The target was a YwqK family antitoxin from a toxin-antitoxin system of Nocardioidaceae. Its binding site lay mainly on strands and neighboring loops, where aromatic and aliphatic side chains were interspersed with polar ones, many of them acidic.

Target sequence: MTEPRLVPDSELDFDEDLVFTDGGKPFTGVAFEESAIRGRSEVTYRDGLQDGPARDWYPSGVLKGESWHVQGVPHGPAREYDESGKLREEATYSHGVRVLLRVLDDEGRIVREERIDPNGEAAQVLNRMRREYEWDEPTDR

Starting sequence of the 64-residue minibinder: DEEQMLANLAYLYYKAERSEDGVSKREIFEMARIVKEAYDDGVITEEQYEEYRSLIKELMKKNQ

Modelled complex:
């Protein structure tokens, strides 16, 4: 069973098309950074594009954020946490378009919620992307 | 929307220059995605594309 390549992100560069490379080759694997000031980050790539989870942590080790991409495009949940570990933002992306955003206060209450307008310009972009890319739709609550 | 893409790029650039602790990797990669999309859609020129690519490269080095 092949383990994913895990490399320091300092080994990565990118080409003219913003495809991320390691030694001039499109990178597949996980790139990480470990910093006493910024904490740890991990980003998953396939063929030089984000594909799969990306996460970062506060220096304390508490999860700071996570997101998902497919072929370099945001697709799936995106979550942001504060230093105490409380969820502060939760978004759902589909085909690069944010279809849902929730912002929470210190007590976990939703203080702002935005859903995509089915008659707006973003919905037109989403529909076009769906015709071009047949990815499973993310489930939101 | 061309104006929204440019605003997103300006915001990321501003954040990158003013952040004391650098910019997170997730934010750098989001900037790369937006820059590529803007160029492919004709929103920015090739010269602007090269300038943003150079900024992204500097941000990746700065976070080392």
């Amino acid at each position: 069973m092949t383990e994913p390549r895990l490399v320091p992100d300092s080994e990565l560069d990118f080409d003219e098309d913003l495809v991320f490379t390691d030694g001039g080759k499109p990178f597949t694997g996980v790139a990480f950074e470990e910093s006493a000031i910024r904490g740890r980050s991990e980003v998953t790539y396939r063929d030089g594009l984000q594909d799969g989870p990306a996460r970062d942590w506060y220096p304390s080790g508490v999860l700071k954020g996570e997101s998902w991409h497919v072929q370099g495009v945001p697709h799936g949940p995106a979550r942001e946490y504060d230093e105490s570990g409380k969820l502060r933002e939760e978004a759902t992306y589909s085909h690069g378009v944010r279809v849902l955003l929730r912002v929470l206060d210190d007590e976990g209450r939703i203080v702002r919620e935005e859903r995509i307008d089915p008659n707006g310009e973003a919905a037109q972009v989403l529909n076009r992307m769906r015709r071009e890319y047949e990815w499973d739709e993310p489930t939101d609550r | 929307d061309e104006e929204q893409m440019l605003a997103n790029l300006a915001y990321l650039y501003y954040k990158a220059e003013r952040s004391e602790d650098g910019v997170s990797k997730r934010e750098i990669f989001e900037m790369a995605r937006i820059v590529k999309e803007a160029y492919d859609d004709g929103v920015i020129t090739e010269e602007q594309y090269e300038e943003y690519r150079s900024l992204i490269k500097e941000l990746m080095k700065k976070n080392q």

The binder met this site chiefly through its second and third helices. Each variant was made from, and compared with, the parent sequence, meaning the best design up to that point. All structures and effects on binding came from a model that predicted each complex and assessed its interface; none was measured.

## Variant 1: Asp21Gln

The Asp21Gln mutation left the binder about as likely to bind, by the model. Aspartate and glutamine at this loop position both rested against target Ile37, suggesting that the contact did not depend on a negative charge. Binder Met60 also reached target Leu12, without evident benefit, and the starting design remained the parent sequence.

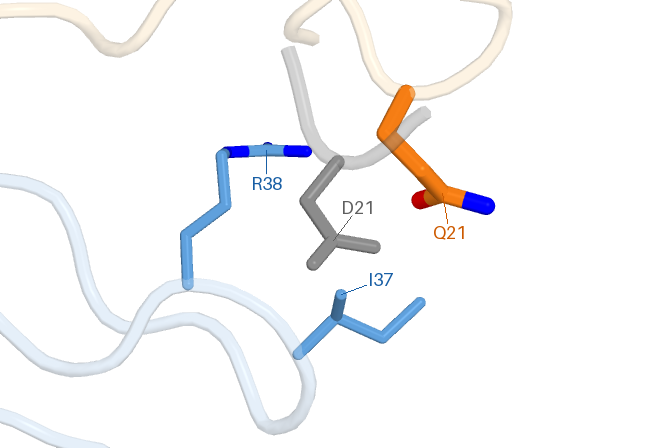
Asp21Gln is shown beside target Ile37 and Arg38, with the old side chain in gray, the new one in orange and target residues in blue. Throughout, dashed lines are the polar contacts of just the one model drawn; the text follows the consensus of the predictions, so the two can differ.

## Variant 2: Tyr49Phe

With Tyr49Phe, the model judged binding less likely. In the binder's third helix, Tyr49 had lain against target Leu18 and formed a hydrogen bond to the backbone of target Glu16. Phenylalanine lacks the hydroxyl needed for that bond, a plausible cause of the decline, although the variant could not be placed reliably on the target. Tyrosine was retained.

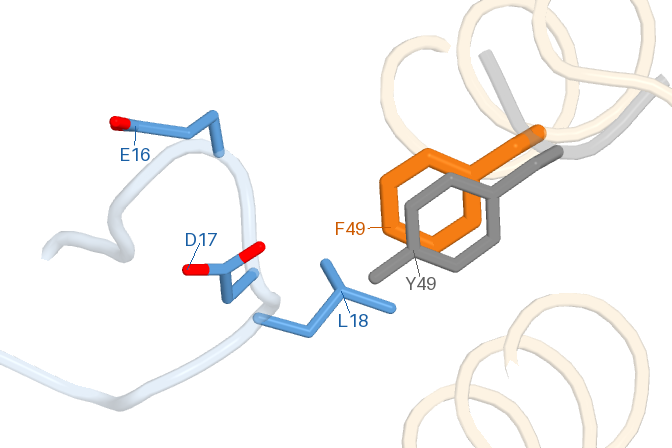
Tyr49Phe is shown with target Glu16, Asp17 and Leu18.

## Variant 3: Lys25Ala

Lys25Ala made the binder far more likely to bind, by the model. The lysine, in the second helix, had contacted target Asp9, Glu33 and Ser41, forming a salt bridge with Asp9. Alanine still touched both acidic residues, and its backbone formed a hydrogen bond to Glu33. Nearby, binder Arg26 gained a hydrogen bond to target Ser67, while binder Phe29 and Ala32 reached target Ala31 and Leu18, respectively. The smaller side chain probably let the helix seat better, outweighing the lost salt bridge. This variant became the parent sequence.

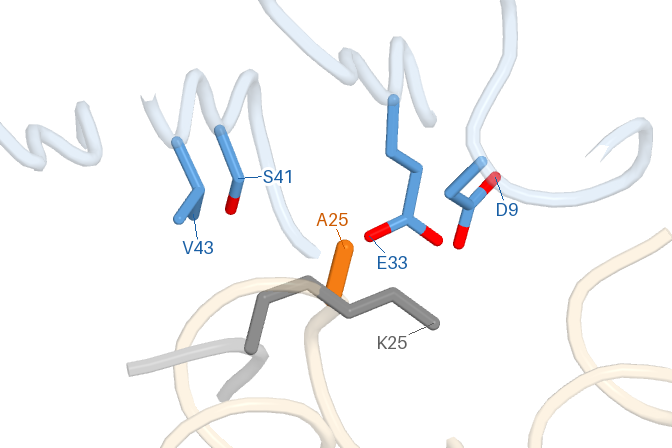
Lys25Ala appears among target Asp9, Glu33, Ser41 and Val43.

## Variant 4: Gln64Thr

The predicted likelihood of binding was essentially unchanged by Gln64Thr. The binder's terminal glutamine had rested on target Ser10, which the shorter threonine only grazed. New hydrogen bonds joined the backbone of binder Val23 to target Arg38, and binder Asn63 to target Asp9, but brought no net advantage. The mutation was not kept.

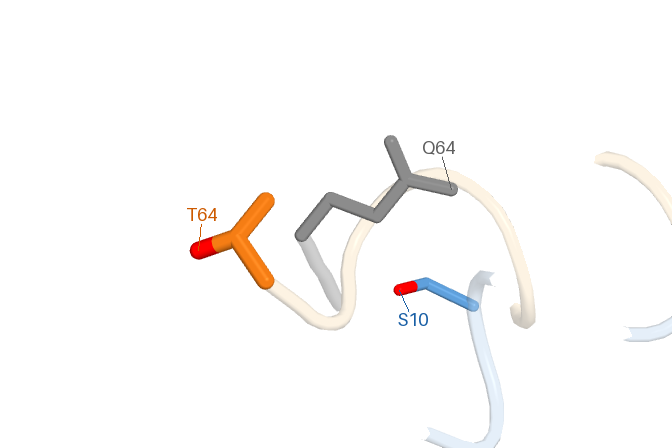
Gln64Thr is drawn beside target Ser10.

## Variant 5: Tyr49Trp

The Tyr49Trp variant was less likely to bind, according to the model. Tryptophan lay against target Glu16 and Leu18 but did not reproduce tyrosine's hydrogen bond to the Glu16 backbone, and binder Lys36 lost its salt bridge with target Asp17. Together with the phenylalanine result, this suggested that an aromatic ring alone was insufficient. Tyr49 stayed.

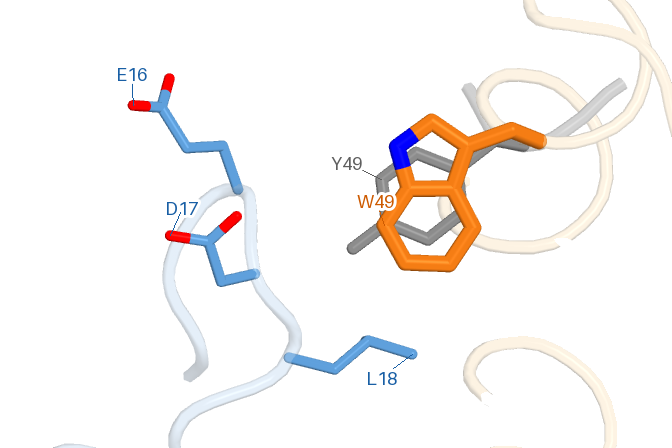
Tyr49Trp appears alongside target Glu16, Asp17 and Leu18.

## Variant 6: Ile56Phe

Ile56Phe lowered the modelled likelihood of binding and was discarded. From the third helix, isoleucine had contacted target Phe14, and phenylalanine reached target Leu18 as well. However, binder Ala25 lost its contact with target Asp9 and its backbone hydrogen bond to target Glu33. The larger ring may have gained local packing at the cost of displacing the neighboring helix.

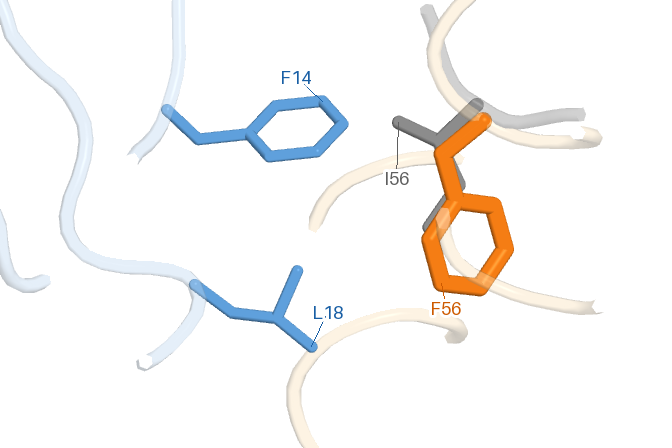
Ile56Phe is shown with target Phe14 and Leu18.

## Variant 7: Lys36Tyr

Binding became less likely with Lys36Tyr, by the model. In the second helix, lysine had lain against target Asp17 and Leu18 and formed a salt bridge with the aspartate. Tyrosine still touched Asp17 but offered no complementary charge and no longer met Leu18. Those losses probably contributed to the decline, and lysine was retained.

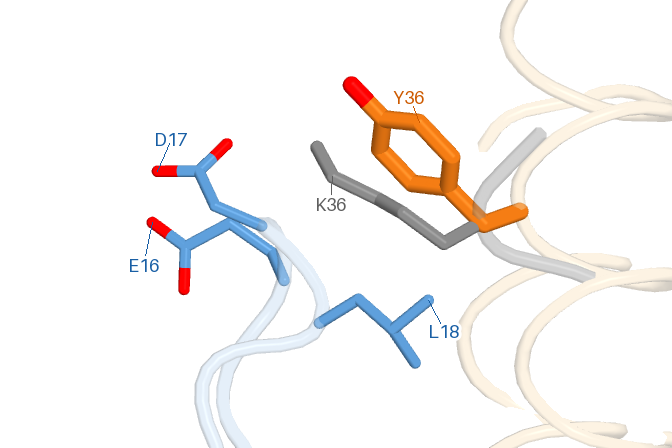
Lys36Tyr is drawn near target Glu16, Asp17 and Leu18.

## Variant 8: Ala32Val

The model found the Ala32Val variant far less likely to bind. Binder Ala32, in the second helix, had sat against target Leu18 and Phe20. Valine added target Phe14, but binder Phe29 left target Phe20, and the hydrogen bonds of binder Ala25 and Arg26 shifted or broke. A branched side chain was apparently too bulky here, despite its hydrophobic surroundings. The parent sequence kept alanine.

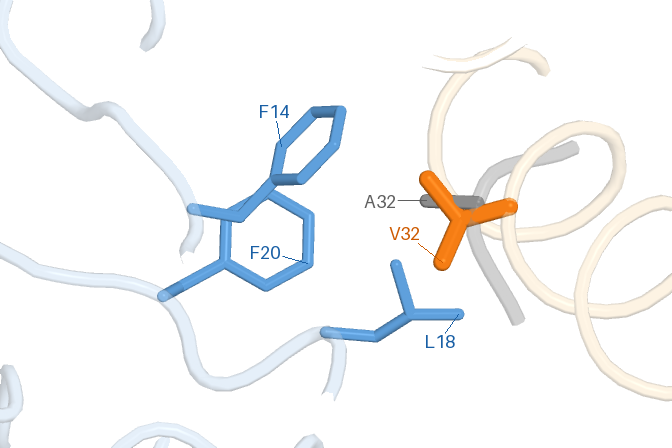
Ala32Val appears among target Phe14, Leu18 and Phe20.

## Variant 9: Ala25Asn

Ala25Asn made binding less likely in the model and was not adopted. Asparagine preserved the contacts with target Asp9 and Glu33 and formed a hydrogen bond to Asp9, but the backbone bond to Glu33 disappeared. So did hydrogen bonds from binder Arg26 to target Ser67 and binder Asn63 to target Glu33. Small size seemed more valuable at this position than an added polar interaction.

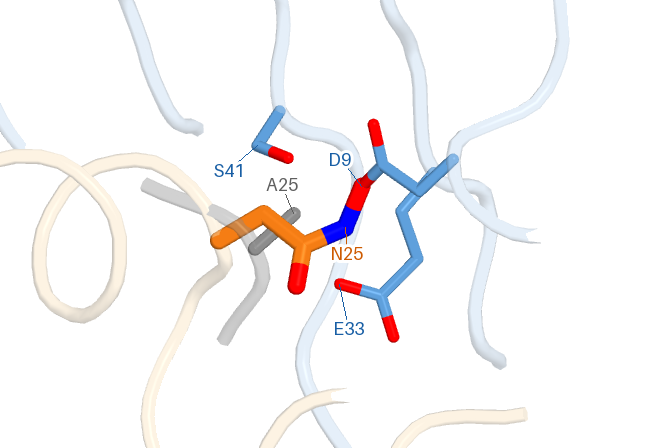
Ala25Asn is shown with target Asp9, Glu33 and Ser41.

## Variant 10: Ala32Asp

A binder carrying Ala32Asp was less likely to bind, by the model. Aspartate kept alanine's contact with target Leu18 but lost target Phe20. Elsewhere, binder Glu27 paired with target Lys64 while approaching the like charge of target Asp56. A carboxylate is costly to strip of water, and probably suited this hydrophobic patch poorly. Alanine again stayed.

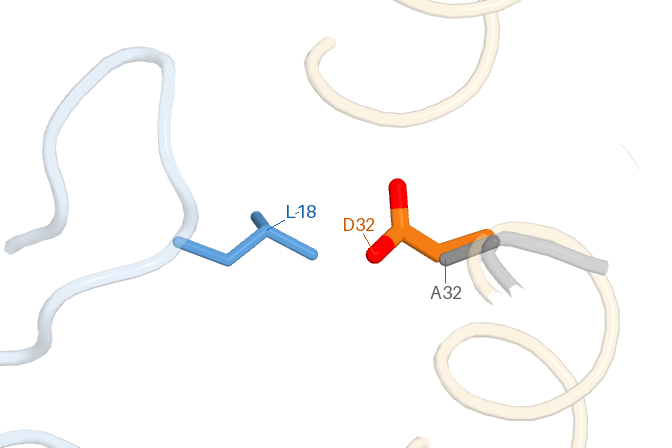
Ala32Asp is shown beside target Leu18, with the old binder laid onto the new pose.

## Variant 11: Arg53Phe

Arg53Phe reduced the predicted likelihood of binding. From the third helix, arginine had contacted target Phe14, Glu16 and Leu18 and formed a hydrogen bond to the backbone of target Asp15. Phenylalanine touched all these residues but could not supply that bond. Arginine was retained, its advantage perhaps lying in a long packing surface that ends in a hydrogen bond donor.

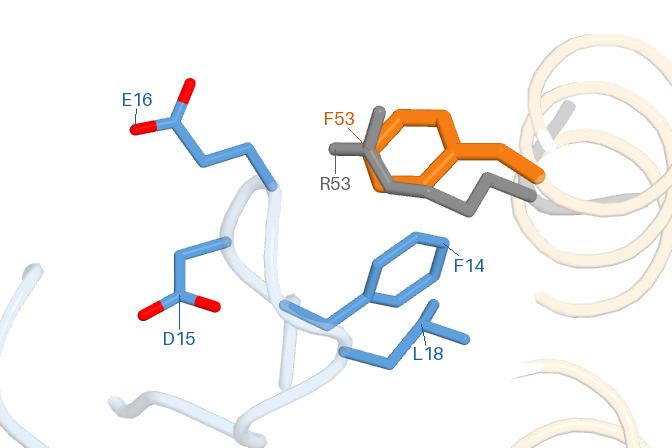
Arg53Phe is drawn with target Phe14, Asp15, Glu16 and Leu18.

## Variant 12: Arg26Glu

With Arg26Glu, the binder was far less likely to bind, by the model. This second-helix arginine had lain along target Ala54, Arg55, Asp56 and Gly65, with salt bridges to target Asp56 and Glu80 and a hydrogen bond to target Ser67. The variant gave no dependable bound structure, so its contacts could not be read. Repulsion from the target's acidic residues was a reasonable inference, and the mutation was dropped.

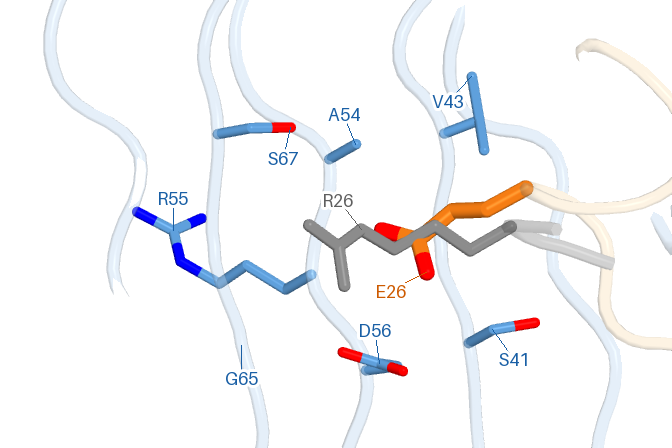
Arg26Glu appears with target residues including Ala54, Arg55, Asp56, Gly65 and Ser67.

## Variant 13: Arg26Thr

With Arg26Thr, the model judged binding more likely. Threonine gave up the arginine's salt bridges, but contacted target Val43 and formed a hydrogen bond to target Asp56. The backbone bond of binder Ala25 switched from target Glu33 to Ser41, binder Ile28 met target Phe20, and binder Phe29 left that ring and gained target Gln50. A compact, neutral side chain may have satisfied Asp56 while allowing a better fit of the helix. This variant, which also carried Lys25Ala, became the parent sequence.

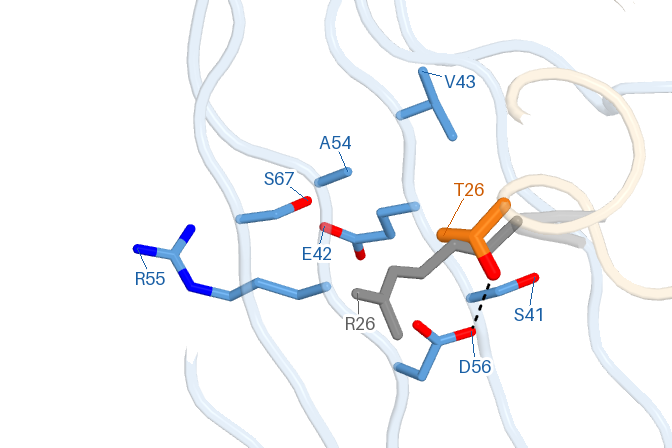
Arg26Thr appears with target residues including Ser41, Val43, Asp56 and Ser67.

## Variant 14: Asp1Ser

Asp1Ser made no appreciable difference to the modelled likelihood of binding. Neither residue at the binder's amino terminus maintained contact with the target, consistent with a position outside the interface. The parent sequence was unchanged.

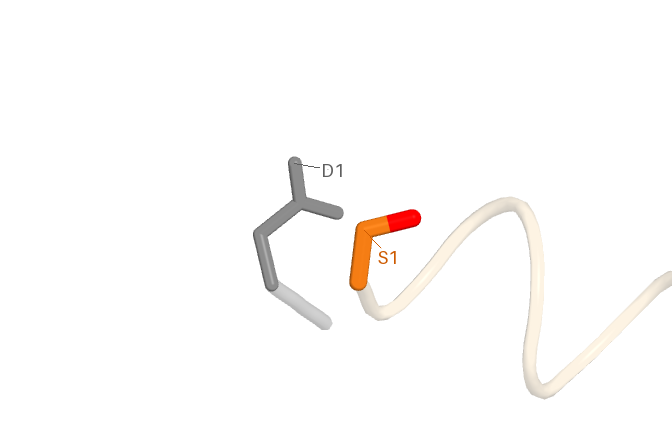
Asp1Ser is shown with no target residue close enough to be drawn.

## Variant 15: Asn63Tyr

The Asn63Tyr mutation left the binder far less likely to bind, according to the model. Asparagine, at the end of the third helix, had rested against target Glu33. The aromatic ring may have been difficult to accommodate, but the variant's placement was too uncertain for contacts to explain so large a decline. Asparagine was kept.

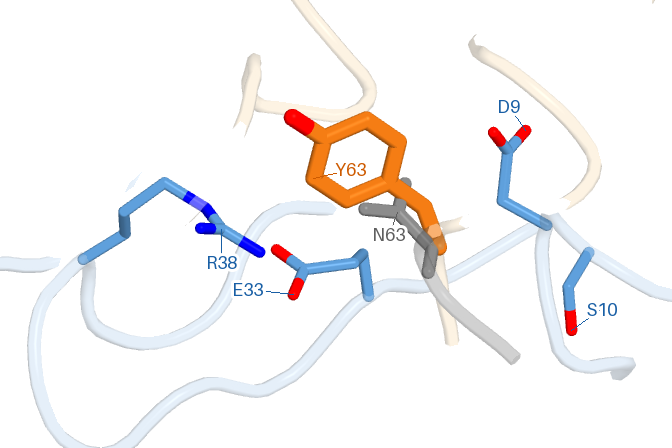
Asn63Tyr is shown near target Asp9, Ser10, Glu33 and Arg38, with the variant laid onto the earlier design's pose.

## Variant 16: Ala25Val

By the model, Ala25Val made binding less likely. Alanine had contacted target Asp9, Phe32 and Ser41, with a backbone hydrogen bond to Ser41. Valine touched target Asp9 and Glu33, the backbone bond returned to Glu33, and binder Ile28 lost target Phe20. The extra bulk appeared to undo part of the fit that had accompanied Arg26Thr. Alanine, the smallest residue tried here, remained.

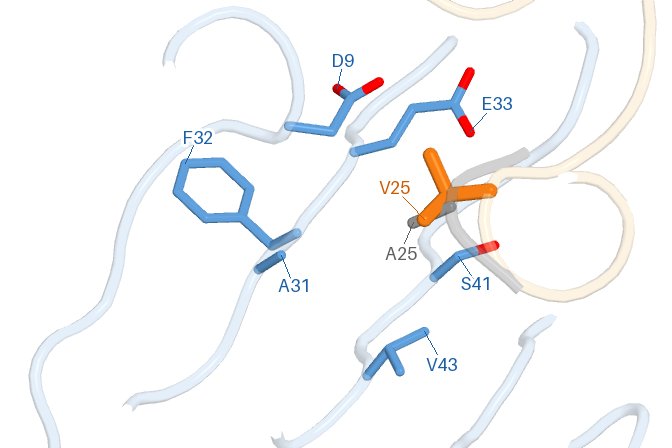
Ala25Val is drawn among target residues including Asp9, Phe32, Glu33 and Ser41.

## Variant 17: Asn63Lys

The Asn63Lys variant was less likely to bind in the model and was set aside. Lysine kept asparagine's contact with target Glu33 and added a salt bridge, but also brought its positive charge near target Arg38. Binder Ala25 lost its bond to target Ser41, and binder Ile28 left target Phe20. Repulsion and altered seating probably outweighed the new ion pair.

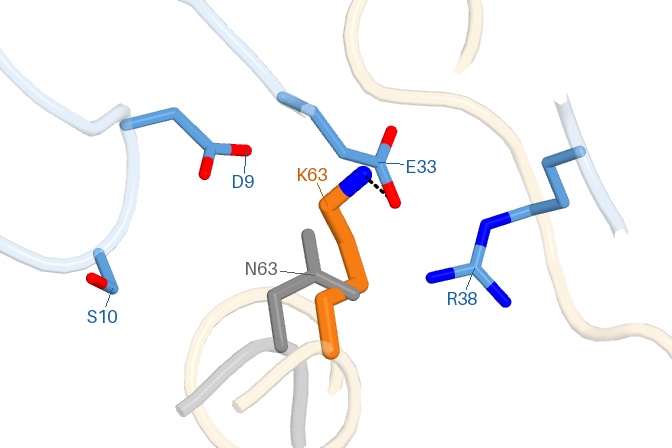
Asn63Lys appears beside target Asp9, Ser10, Glu33 and Arg38.

## Variant 18: Arg33Lys

Arg33Lys lowered the predicted likelihood of binding. In the second helix, arginine had lain against target Pro74, whereas lysine only brushed target Leu18, His69 and Pro74. Binder Ala32 also exchanged its contacts with target Leu18 and Phe20 for Phe14. Because charge was conserved, arginine's reach and flat guanidinium group seemed to matter, and it was retained.

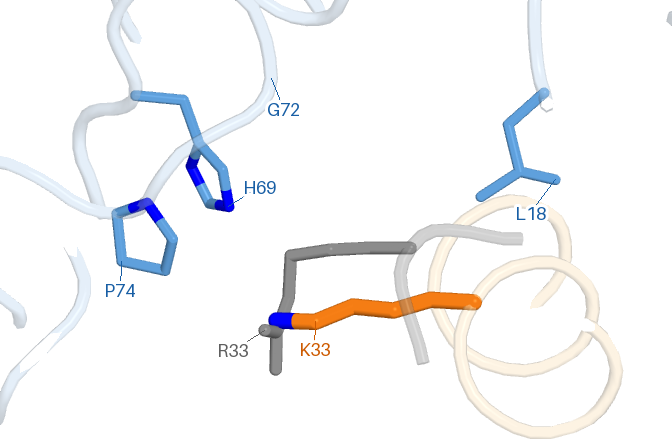
Arg33Lys is shown with target Leu18, His69, Gly72 and Pro74.

## Variant 19: Phe29Ala

Phe29Ala made the binder more likely to bind, by the model. In the parent sequence, this second-helix phenylalanine had contacted the polar target residues Gln50 and His69. Alanine kept Gln50, lost His69 and reached target Val43. The ring had changed partners repeatedly in earlier variants, so it may have lacked a well-fitting pocket, and a methyl group perhaps let the helix sit closer. The mutation was carried forward.

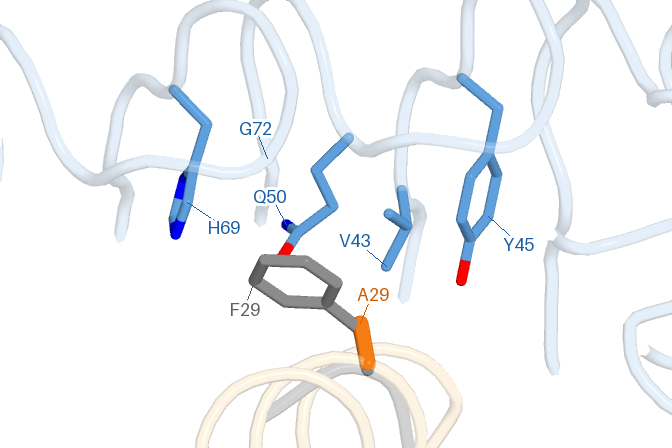
Phe29Ala is drawn among target Val43, Tyr45, Gln50, His69 and Gly72.

## The resulting design

The best design carried Lys25Ala/Arg26Thr/Phe29Ala and was far more likely to bind than the starting design, by the model.

Final sequence: DEEQMLANLAYLYYKAERSEDGVSATEIAEMARIVKEAYDDGVITEEQYEEYRSLIKELMKKNQ

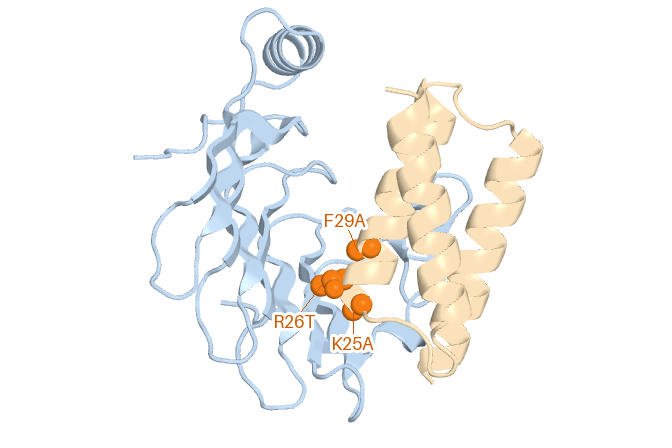
The whole final complex is shown with the target in pale blue, the binder in pale orange and side chains that differ from the start as orange spheres.

The predictions favored small side chains where the binder's second helix met the target: Ala25 against target Asp9 and Ser41, Thr26 bonded to target Asp56, Ala29 against target Val43 and Gln50, and Ala32 against target Leu18 and Phe20. Each accepted mutation was assessed on top of the preceding ones, so the benefits of the later two might depend on that background.

Around this compact face, the predictions favored side chains with a particular reach or polar group. Binder Arg33 met target Pro74, binder Lys36 lay against target Asp17, and binder Tyr49 bonded to the backbone of target Glu16. Binder Arg53, Ile56 and Met60 covered target Phe14, although Met60 was never varied, and the neutral binder Asn63 fitted between target Glu33 and Arg38.

The changes to avoid, by the model, were added bulk at binder positions 25, 32 and 56, negative charge at 26 or 32, lysine or tyrosine at 63, lysine at 33, and aromatic replacements that sacrificed the polar interactions of 36, 49 or 53. An extra local contact often failed to help when contacts along the second helix were disturbed.